Mutating a minibinder against chloramphenicol acetyltransferase 3

The binder covered an exposed strand edge on chloramphenicol acetyltransferase 3, together with the proline-containing loop leading into it, a pair of adjacent tyrosines on another loop, and a patch near the amino terminus. This bacterial enzyme inactivates the antibiotic chloramphenicol. All structures here were computed, and every effect on binding was judged from how a model rated the predicted interface, with nothing measured.

Target sequence: MPAYHVIDREIWHRREHFEFYRTFANPSFNLCVPLEAQRLYECAKDRQASFFQLALYALLRAANAVPELKQRMLGDEIIEYDEIAVMTPVMTAREGFRQVWCDNAGDFAAFSRAATPNIEAAKTTDPAPLIVNGEHFFCASCLPWLHFSAITHAEYYVGAAVPALTWGKLKNGVIPVAGKFNHAFVDGLHASRFFAAIEAGFADPDALWRPLP

Starting minibinder, 92 residues: GKIKTEEEALEAIKEILKEALKENKDGDVILLNINSPSDVGVDPDSGIEFDEEFAEALKEFLEEALSDEVDSVQVELINGGLVIRLVLRRKK

In silico complex, binder last:
């Protein structure tokens, strides 16, 4: 069972915003932010690490730093998970894709050690269903062929609280990073904090190998 | 892939979810992602596709079959695949 705590609606400062956006048929919104990633790219090369996995872990670390990205409905309760994982599609040999679950980890070395076997297996394994117990994750996809300026995301279901992220092709030291968020839980301030955390990780990638305090 | 009927496909999905429920009886939500009928053993020559009618039939089937274990069933059709979301009955 993933650990979480219940948010007390009686004292929750976002209660009125939450109730308002819950009246929307689809309260999701999308943002796309160009982020400097040259240092991240160089760090990956210098350490002979996967740029894909390093970017993915920077997103994962940033997502876990923003409480609102970890908040969900559970029945009638509002909860906040202590931590969330990332689920990422990996292209198979026949241009299909398979979702791979990657747990949070204290540093990139631990993340990569756990994730690499699963990512490699997904490239060659036969189709199989994916079962997830809980919503303690977000989705993150790499679109390496396109330096996009905007994107909207498919959702697992309409109004999902689970965030969806895409990052694109590196061009002139920049990658576009886009996200879909449920406005019932996430305001522009929270999304801005998230993108700022990603930017900080991209700007100091050596910190990704250091344990979180 | 030996499944050749829609009824068999519905049963196969139910059995996957029953096994997941048994192993996670104290859980809160189960998500099952199926990318294609072959993921659950459907014969590719059967002609079975995941379409809106199948998704609706599956939702109704699961709601009845799992009514003692789940509070709600959502079935979404995405790119020829299915995402099934079960909210488990909570024991307080």
């Amino acid at each position: 069972m993933p650990a979480y705590h219940v948010i007390d609606r009686e004292i929750w400062h976002r209660r009125e915003h939450f109730e308002f956006y819950r009246t929307f048929a689809n309260p999701s919104f999308n943002l796309c932010v160009p982020l400097e990633a040259q240092r991240l790219y160089e760090c990956a090369k210098d350490r002979q690490a996967s740029f894909f996995q390093l970017a993915l872990y920077a997103l994962l670390r940033a997502a876990n730093a923003v409480p609102e990205l970890k908040q969900r409905m559970l029945g009638d309760e509002i909860i906040e998970y202590d931590e969330i994982a990332v689920m990422t599609p990996v292209m198979t040999a026949r241009e299909g894709f398979r979702q791979v679950w990657c747990d949070n980890a204290g540093d990139f070395a631990a993340f990569s050690r756990a994730a690499t076997p699963n990512i490699e297996a997904a490239k060659t394994t036969d189709p199989a269903p994916l079962i997830v117990n809980g919503e303690h994750f977000f989705c993150a996809s790499c679109l390496p062929w396109l330096h996009f300026s905007a994107i909207t995301h498919a959702e697992y279901y309409v109004g999902a609280a689970v965030p969806a992220l895409t990052w694109g092709k590196l061009k002139n030291g920049v990658i576009p990073v886009a996200g879909k968020f449920n406005h019932a839980f996430v305001d522009g301030l929270h999304a801005s904090r998230f993108f700022a955390a990603i930017e900080a990780g991209f700007a100091d990638p050596d910190a990704l190998w250091r344990p979180l305090p | 892939g030996k499944i050749k009927t829609e009824e068999e496909a519905l049963e196969a999905i139910k059995e996957i979810l029953k096994e997941a429920l048994k192993e996670n009886k104290d859980g809160d939500v189960i998500l099952l992602n199926i990318n294609s009928p072959s993921d659950v053993g459907v014969d590719p020559d059967s002609g079975i596709e995941f379409d809106e009618e199948f998704a609706e039939a599956l939702k109704e089937f699961l709601e009845e079959a799992l009514s003692d274990e789940v509070d709600s069933v959502q079935v979404e059709l995405i790119n020829g695949g299915l995402v099934i979301r079960l909210v488990l009955r909570r024991k307080k």

In the starting model, the binder's first strand paired with the target through backbone hydrogen bonds, from binder Val29, Leu31 and Asn33 to target Gly134, Val132 and Leu130, respectively. Its second and third strands lay against target Tyr156 and Tyr157, and its first helix met target Ile131. Each candidate was made from the best design so far, called the template, and compared with it.

The R85Y variant, set against the starting template, was a weaker predicted binder. Arg85, on the binder's third strand, had formed a salt bridge with target Glu135 and had both hydrogen-bonded to and rested against target Tyr157. With tyrosine there, the binder could not be placed reliably. Tyrosine can donate a hydrogen bond but has no positive charge, so losing the salt bridge was a plausible cause.

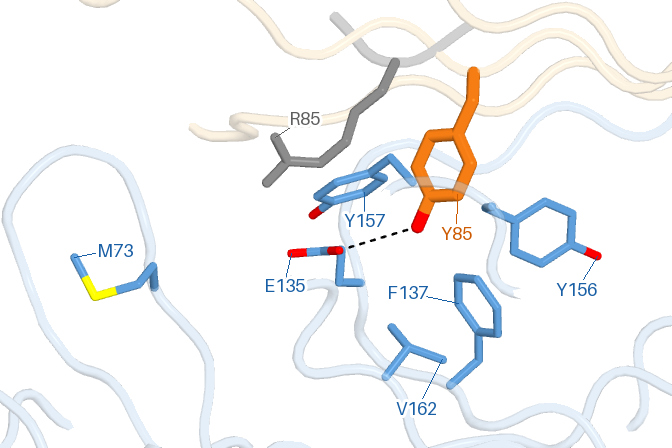
R85Y, with the old side chain in gray, the new one in orange and target residues in blue, including Glu135, Tyr156 and Tyr157. Throughout, dashed lines are the polar contacts of just the one model drawn; the text goes by what most predictions agree on, which may be fewer bonds.

When L31K was introduced into the template, predicted binding was greatly weakened. Binder Leu31 sat in the middle of the paired strand, its backbone bonded to target Val132 and its side chain against target Phe137 and Tyr156. The candidate gave no trustworthy pose. Burying a charged amine among those rings would probably cost hydration that the site could not repay.

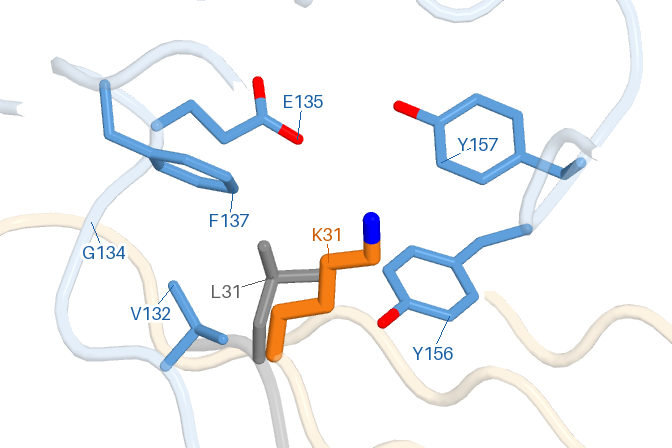
L31K among target Val132, Phe137 and Tyr156.

Note on D28L: predicted binding went up. Asp28, in the loop before the binder's first strand, had touched only target Leu74. Leucine kept that contact and also reached target Met1, Tyr4 and Tyr81, while binder Leu31 gained packing against target Val132. This largely hydrophobic patch appeared to suit a nonpolar side chain better than a carboxylate. The candidate became the template.

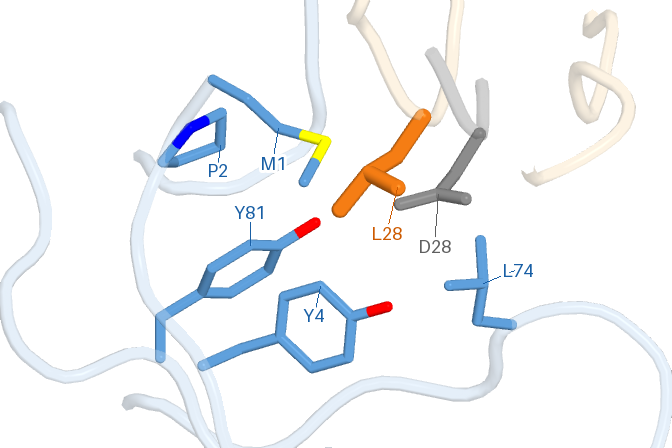
D28L beside target Met1, Tyr4, Leu74 and Tyr81.

Binding to the target after Q74L: reduced, by prediction. Gln74, on the binder's second strand, had only grazed target Tyr157. Leucine made no consistent contact with the target, and binder Leu28 lost touch with target Met1. The added hydrophobic surface seemed to find no partner, although such faint contacts explained the decline only in part.

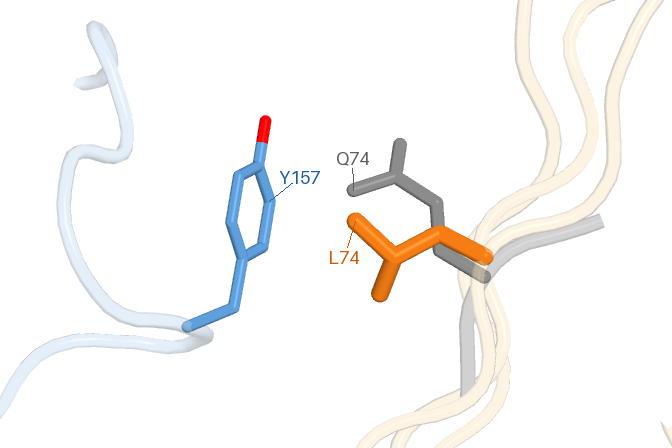
Q74L near target Tyr157.

The next candidate, tagged L31F, was predicted to bind the target less readily. In the template, binder Leu31 lay against target Val132 and Phe137 while its backbone took part in the strand pairing. With phenylalanine, the model settled on no dependable arrangement. Hydrophobicity alone was apparently insufficient, and the rigid ring may have been too bulky to let the strands meet.

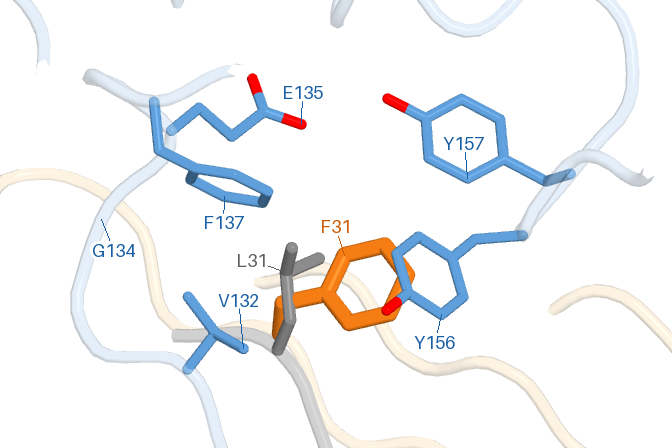
L31F with target Val132, Phe137, Tyr156 and Tyr157.

Compared with the template, the D26I variant was a weaker binder in the calculation. Binder Asp26 was a loop residue that just brushed target Met1, yet replacing it left the binder's placement uncertain. That contact did not account for the result. Aspartate often supports turns that a beta-branched isoleucine adopts poorly, so the loop's own shape may have suffered.

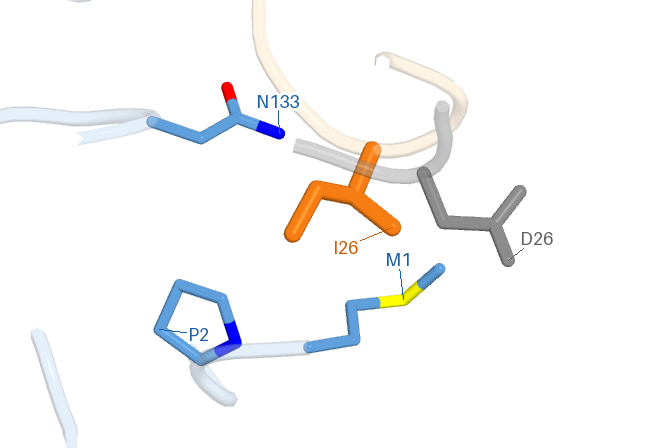
D26I near target Met1, Pro2 and Asn133.

When L28I and R90K were introduced together, modelled binding was weakened. Both sat in binder loops. Leu28 had covered target Met1, Tyr4, Leu74 and Tyr81, while Arg90 had leaned on target Leu74 and formed a salt bridge with target Glu77. No reliable complex emerged. Isoleucine branches closer to the backbone than leucine, and lysine lacks arginine's flat guanidinium group, so either conservative mutation could have spoiled a fit. Their effects could not be separated.

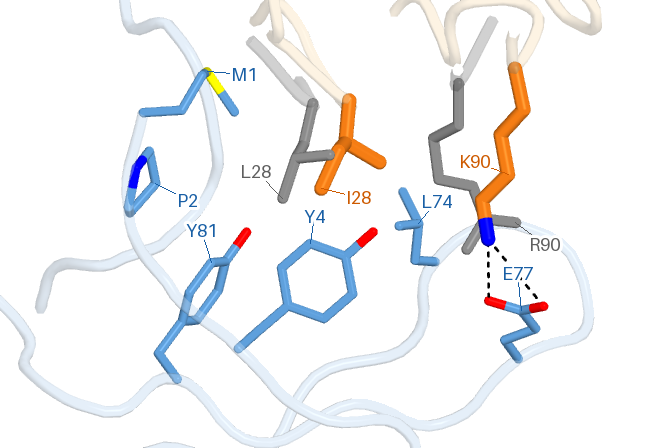
L28I and R90K with target Tyr4, Leu74, Glu77 and Tyr81.

Note on R85L: computed binding went down. In this template, binder Arg85 held target Glu135 and Tyr157 and also hydrogen-bonded to the backbone of target Met73. Leucine, unable to make those polar bonds, lay against target Tyr156 in a shifted pose. Binder Ala20, Lys25 and Asp26 picked up contacts with target Asn133, Met1 and Gly75, respectively, but binder Leu28 came away from target Met1, Tyr4 and Leu74. The arginine therefore seemed to help set the orientation of the whole binder.

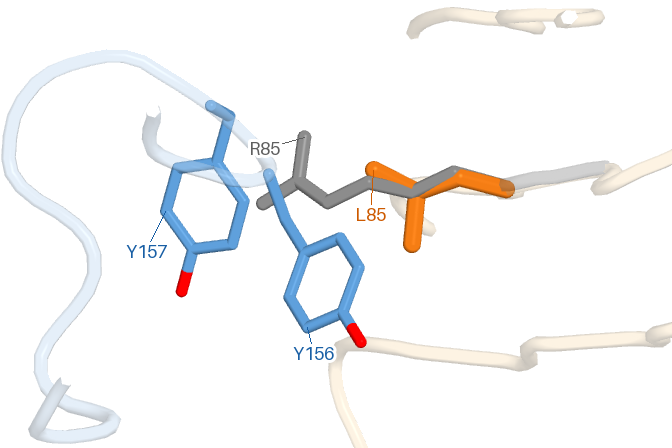
R85L near target Tyr156 and Tyr157, with the old binder laid onto the new pose.

Predicted binding after D39E: greatly improved. Asp39, in the loop following the binder's first strand, had contacted only target Pro129 in the template. Glutamate extended along target Pro127, Ala128 and Pro129, and binder Leu31 gained contacts with target Glu135 and Tyr156. Since the charge was unchanged, the benefit probably came from the extra methylene, which offered more reach and more surface to lay against the proline rings. This candidate became the template, now carrying D28L and D39E.

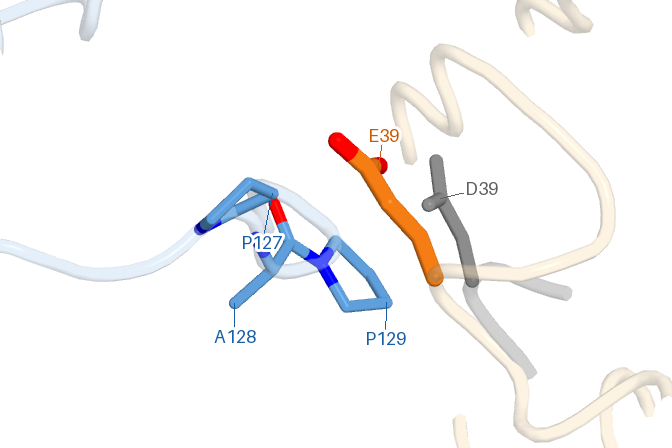
D39E alongside target Pro127, Ala128 and Pro129.

The candidate tagged V29L was expected to bind much less readily. Binder Val29 held one end of the strand pairing, with a backbone hydrogen bond to target Gly134 and packing against target Glu135. The leucine version could not be docked with any certainty. Valine is compact and favors strand geometry, so a longer side chain without its beta branch may have crowded or loosened the pairing.

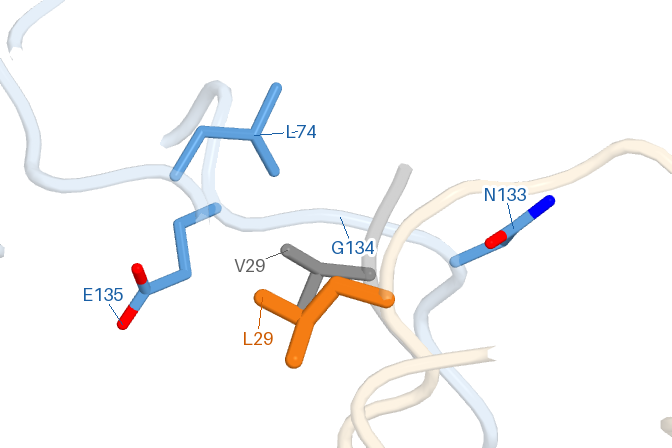
V29L with target Leu74, Asn133, Gly134 and Glu135.

The R85Y variant, this time set against the template carrying Leu28 and Glu39, was a far weaker predicted binder. The arginine's bonds to target Met73, Glu135 and Tyr157 gave way to a tyrosine resting on target Tyr156, and the binder moved. Binder Glu39 found a salt bridge with target Arg98, and binder Leu32 met target Ile131. However, binder Leu28 lost target Tyr81, and binder Leu31 lost target Glu135 and Phe137. As with leucine at this position, new contacts in a displaced pose did not appear to compensate for the polar network.

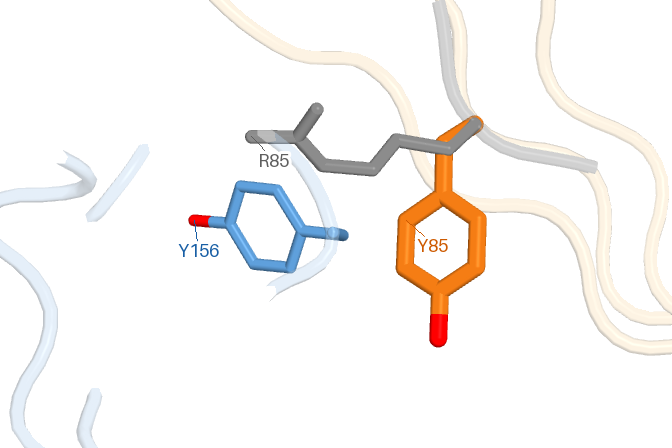
R85Y beside target Tyr156, with the old binder superimposed on the new pose.

When L31V was introduced, predicted binding fell sharply. Binder Leu31 had been surrounded by target Val132, Glu135, Phe137, Tyr156 and Tyr157. Valine preserved the backbone bond to Val132 but reached only Tyr156 with its side chain, and binder Val87 lost contact with target Leu74. Valine was probably too short to fill the pocket, which suggested that the strand pairing needed side-chain packing behind it.

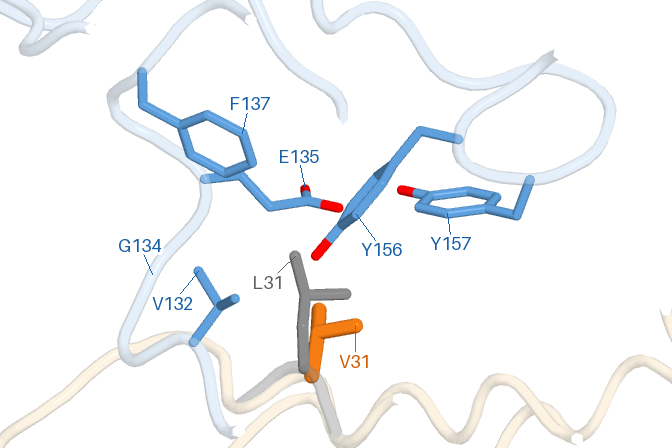
L31V among target Val132, Glu135, Phe137, Tyr156 and Tyr157.

Note on I16S with L32D: modelled binding went down steeply. Ile16, on the binder's first helix, had rested against target Ile131, while Leu32, on its first strand, had lightly touched target Pro129, Leu130 and Ile131. The candidate had no credible bound arrangement. Both mutations put polar groups into a nonpolar neighborhood and might also have disturbed the binder's fold, but neither could be blamed individually.

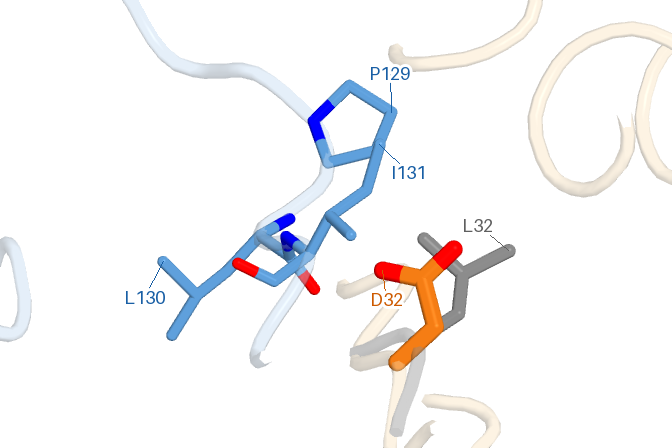
L32D near target Pro129, Leu130 and Ile131, with the variant laid onto the earlier design's pose.

Computed binding after E39R: greatly reduced. Where binder Glu39 had lain along target Pro127, Ala128 and Pro129, arginine only skimmed the prolines. Binder Val29, Leu32 and Arg90 gained contacts with target Gly134, Ile131 and Tyr4, respectively, while binder Val87 lost target Leu74. Length alone was evidently not what this position needed. Either the reversed charge or the bulkier tip may have kept arginine from settling against the loop.

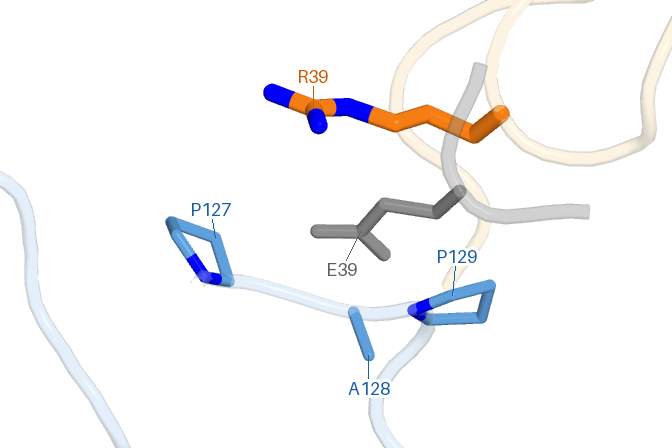
E39R beside target Pro127, Ala128 and Pro129.

With the mutation tagged Q74K, the binder was predicted to engage the target far less readily. In the current template, binder Gln74 hydrogen-bonded to the backbone of target Val158. Lysine lost that bond and made only glancing contact with target Tyr157 and Val158, and binder Val87 again parted from target Leu74. Taken with the earlier leucine result, this suggested that a neutral amide suited the site better than a hydrophobic or positively charged group.

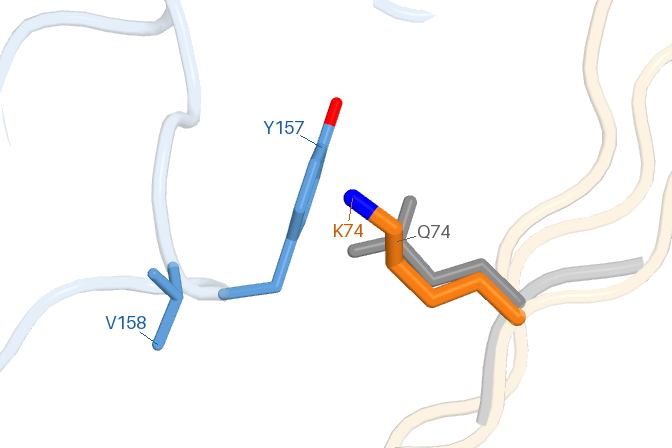
Q74K near target Tyr157 and Val158.

The L31N variant was a much weaker binder than the template, according to the model. It replaced the binder leucine enclosed by target Val132, Glu135, Phe137, Tyr156 and Tyr157, and no convincing pose remained. Asparagine branches much as leucine does, but its polar amide probably found too few hydrogen-bond partners in this largely aromatic pocket.

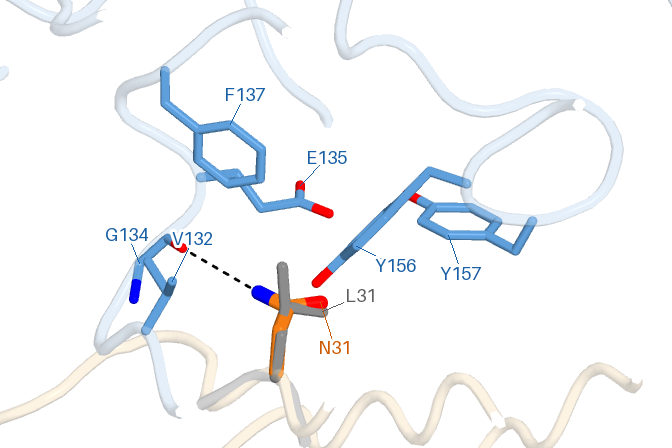
L31N with target Val132, Glu135, Phe137 and Tyr156.

When N33V and V40L were introduced into the template, predicted binding improved. On the binder's first strand, Asn33 had offered only a backbone hydrogen bond to target Leu130. Valine retained it and added packing against target Leu130 and Tyr156. In the following binder loop, Val40 had scarcely reached target Pro129, and leucine made no lasting target contact. Binder Ala20 lost target Ile131, and binder Leu31 lost target Glu135 and Tyr156. The contacts were consistent with a benefit from a nonpolar, strand-favoring residue at position 33, but neither mutation was tested alone. Both were carried into the new template.

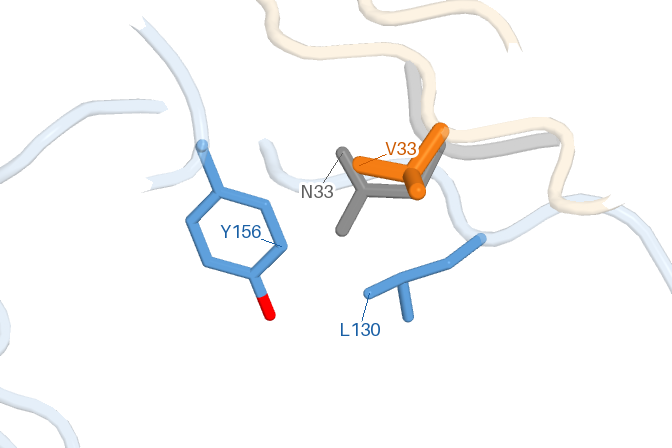
N33V beside target Leu130 and Tyr156.

Note on E39F: predicted binding went down. Phenylalanine in the binder's loop kept the glutamate's contacts with target Pro127 and Ala128 but lost Pro129. Aromatic rings often stack well on proline, yet here the flexible glutamate seemed to follow the target loop more closely. The template was kept.

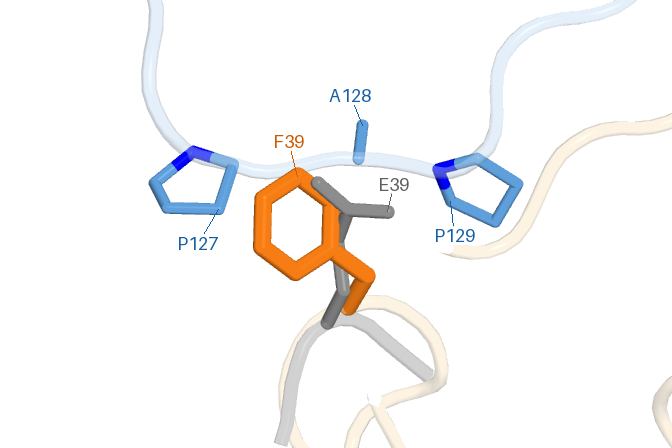
E39F alongside target Pro127, Ala128 and Pro129.

The best design overall carried D28L, N33V, D39E and V40L. Its predicted binding was far better than that of the starting design, and its interface was modelled with confidence.

Final sequence: GKIKTEEEALEAIKEILKEALKENKDGLVILLVINSPSELGVDPDSGIEFDEEFAEALKEFLEEALSDEVDSVQVELINGGLVIRLVLRRKK

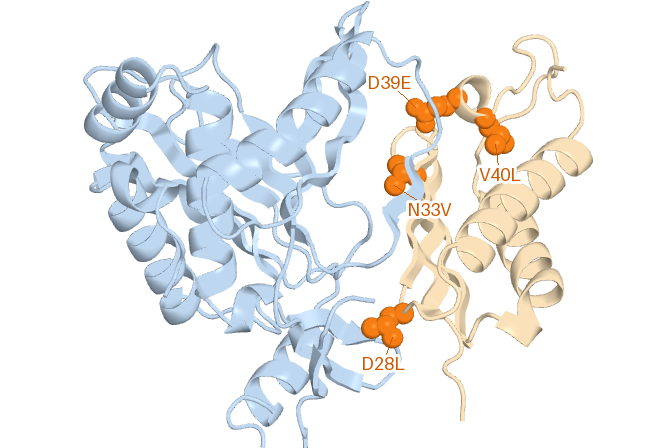
The whole final complex, with the target in pale blue, the binder in pale orange and the side chains that differ from the start as orange spheres.

Overall, the predictions favored a binder strand paired through positions 29, 31 and 33 with target Gly134, Val132 and Leu130, carrying closely fitted nonpolar side chains. Valine was preferred to leucine at 29. At 31, against target Phe137, leucine outperformed smaller, aromatic, polar and charged replacements. Valine at 33 added packing against target Leu130 and Tyr156, although its benefit was seen only together with binder Leu40.

Around that strand, the predictions favored leucine at binder position 28 for the patch of target Tyr4, Leu74 and Tyr81, and glutamate at 39 to span target Pro127 to Pro129. They also favored keeping binder Arg85 for its bonds to target Met73, Glu135 and Tyr157, along with binder Gln74 and Asp26. Binder Ile16, Leu32 and Arg90 looked worth retaining, on the weaker evidence of paired mutations. The changes to avoid were resizing the side chains at 29 and 31, putting polar groups into the hydrophobic center, placing a bulky or positive residue at 39, and trading specific polar bonds for hydrophobic bulk.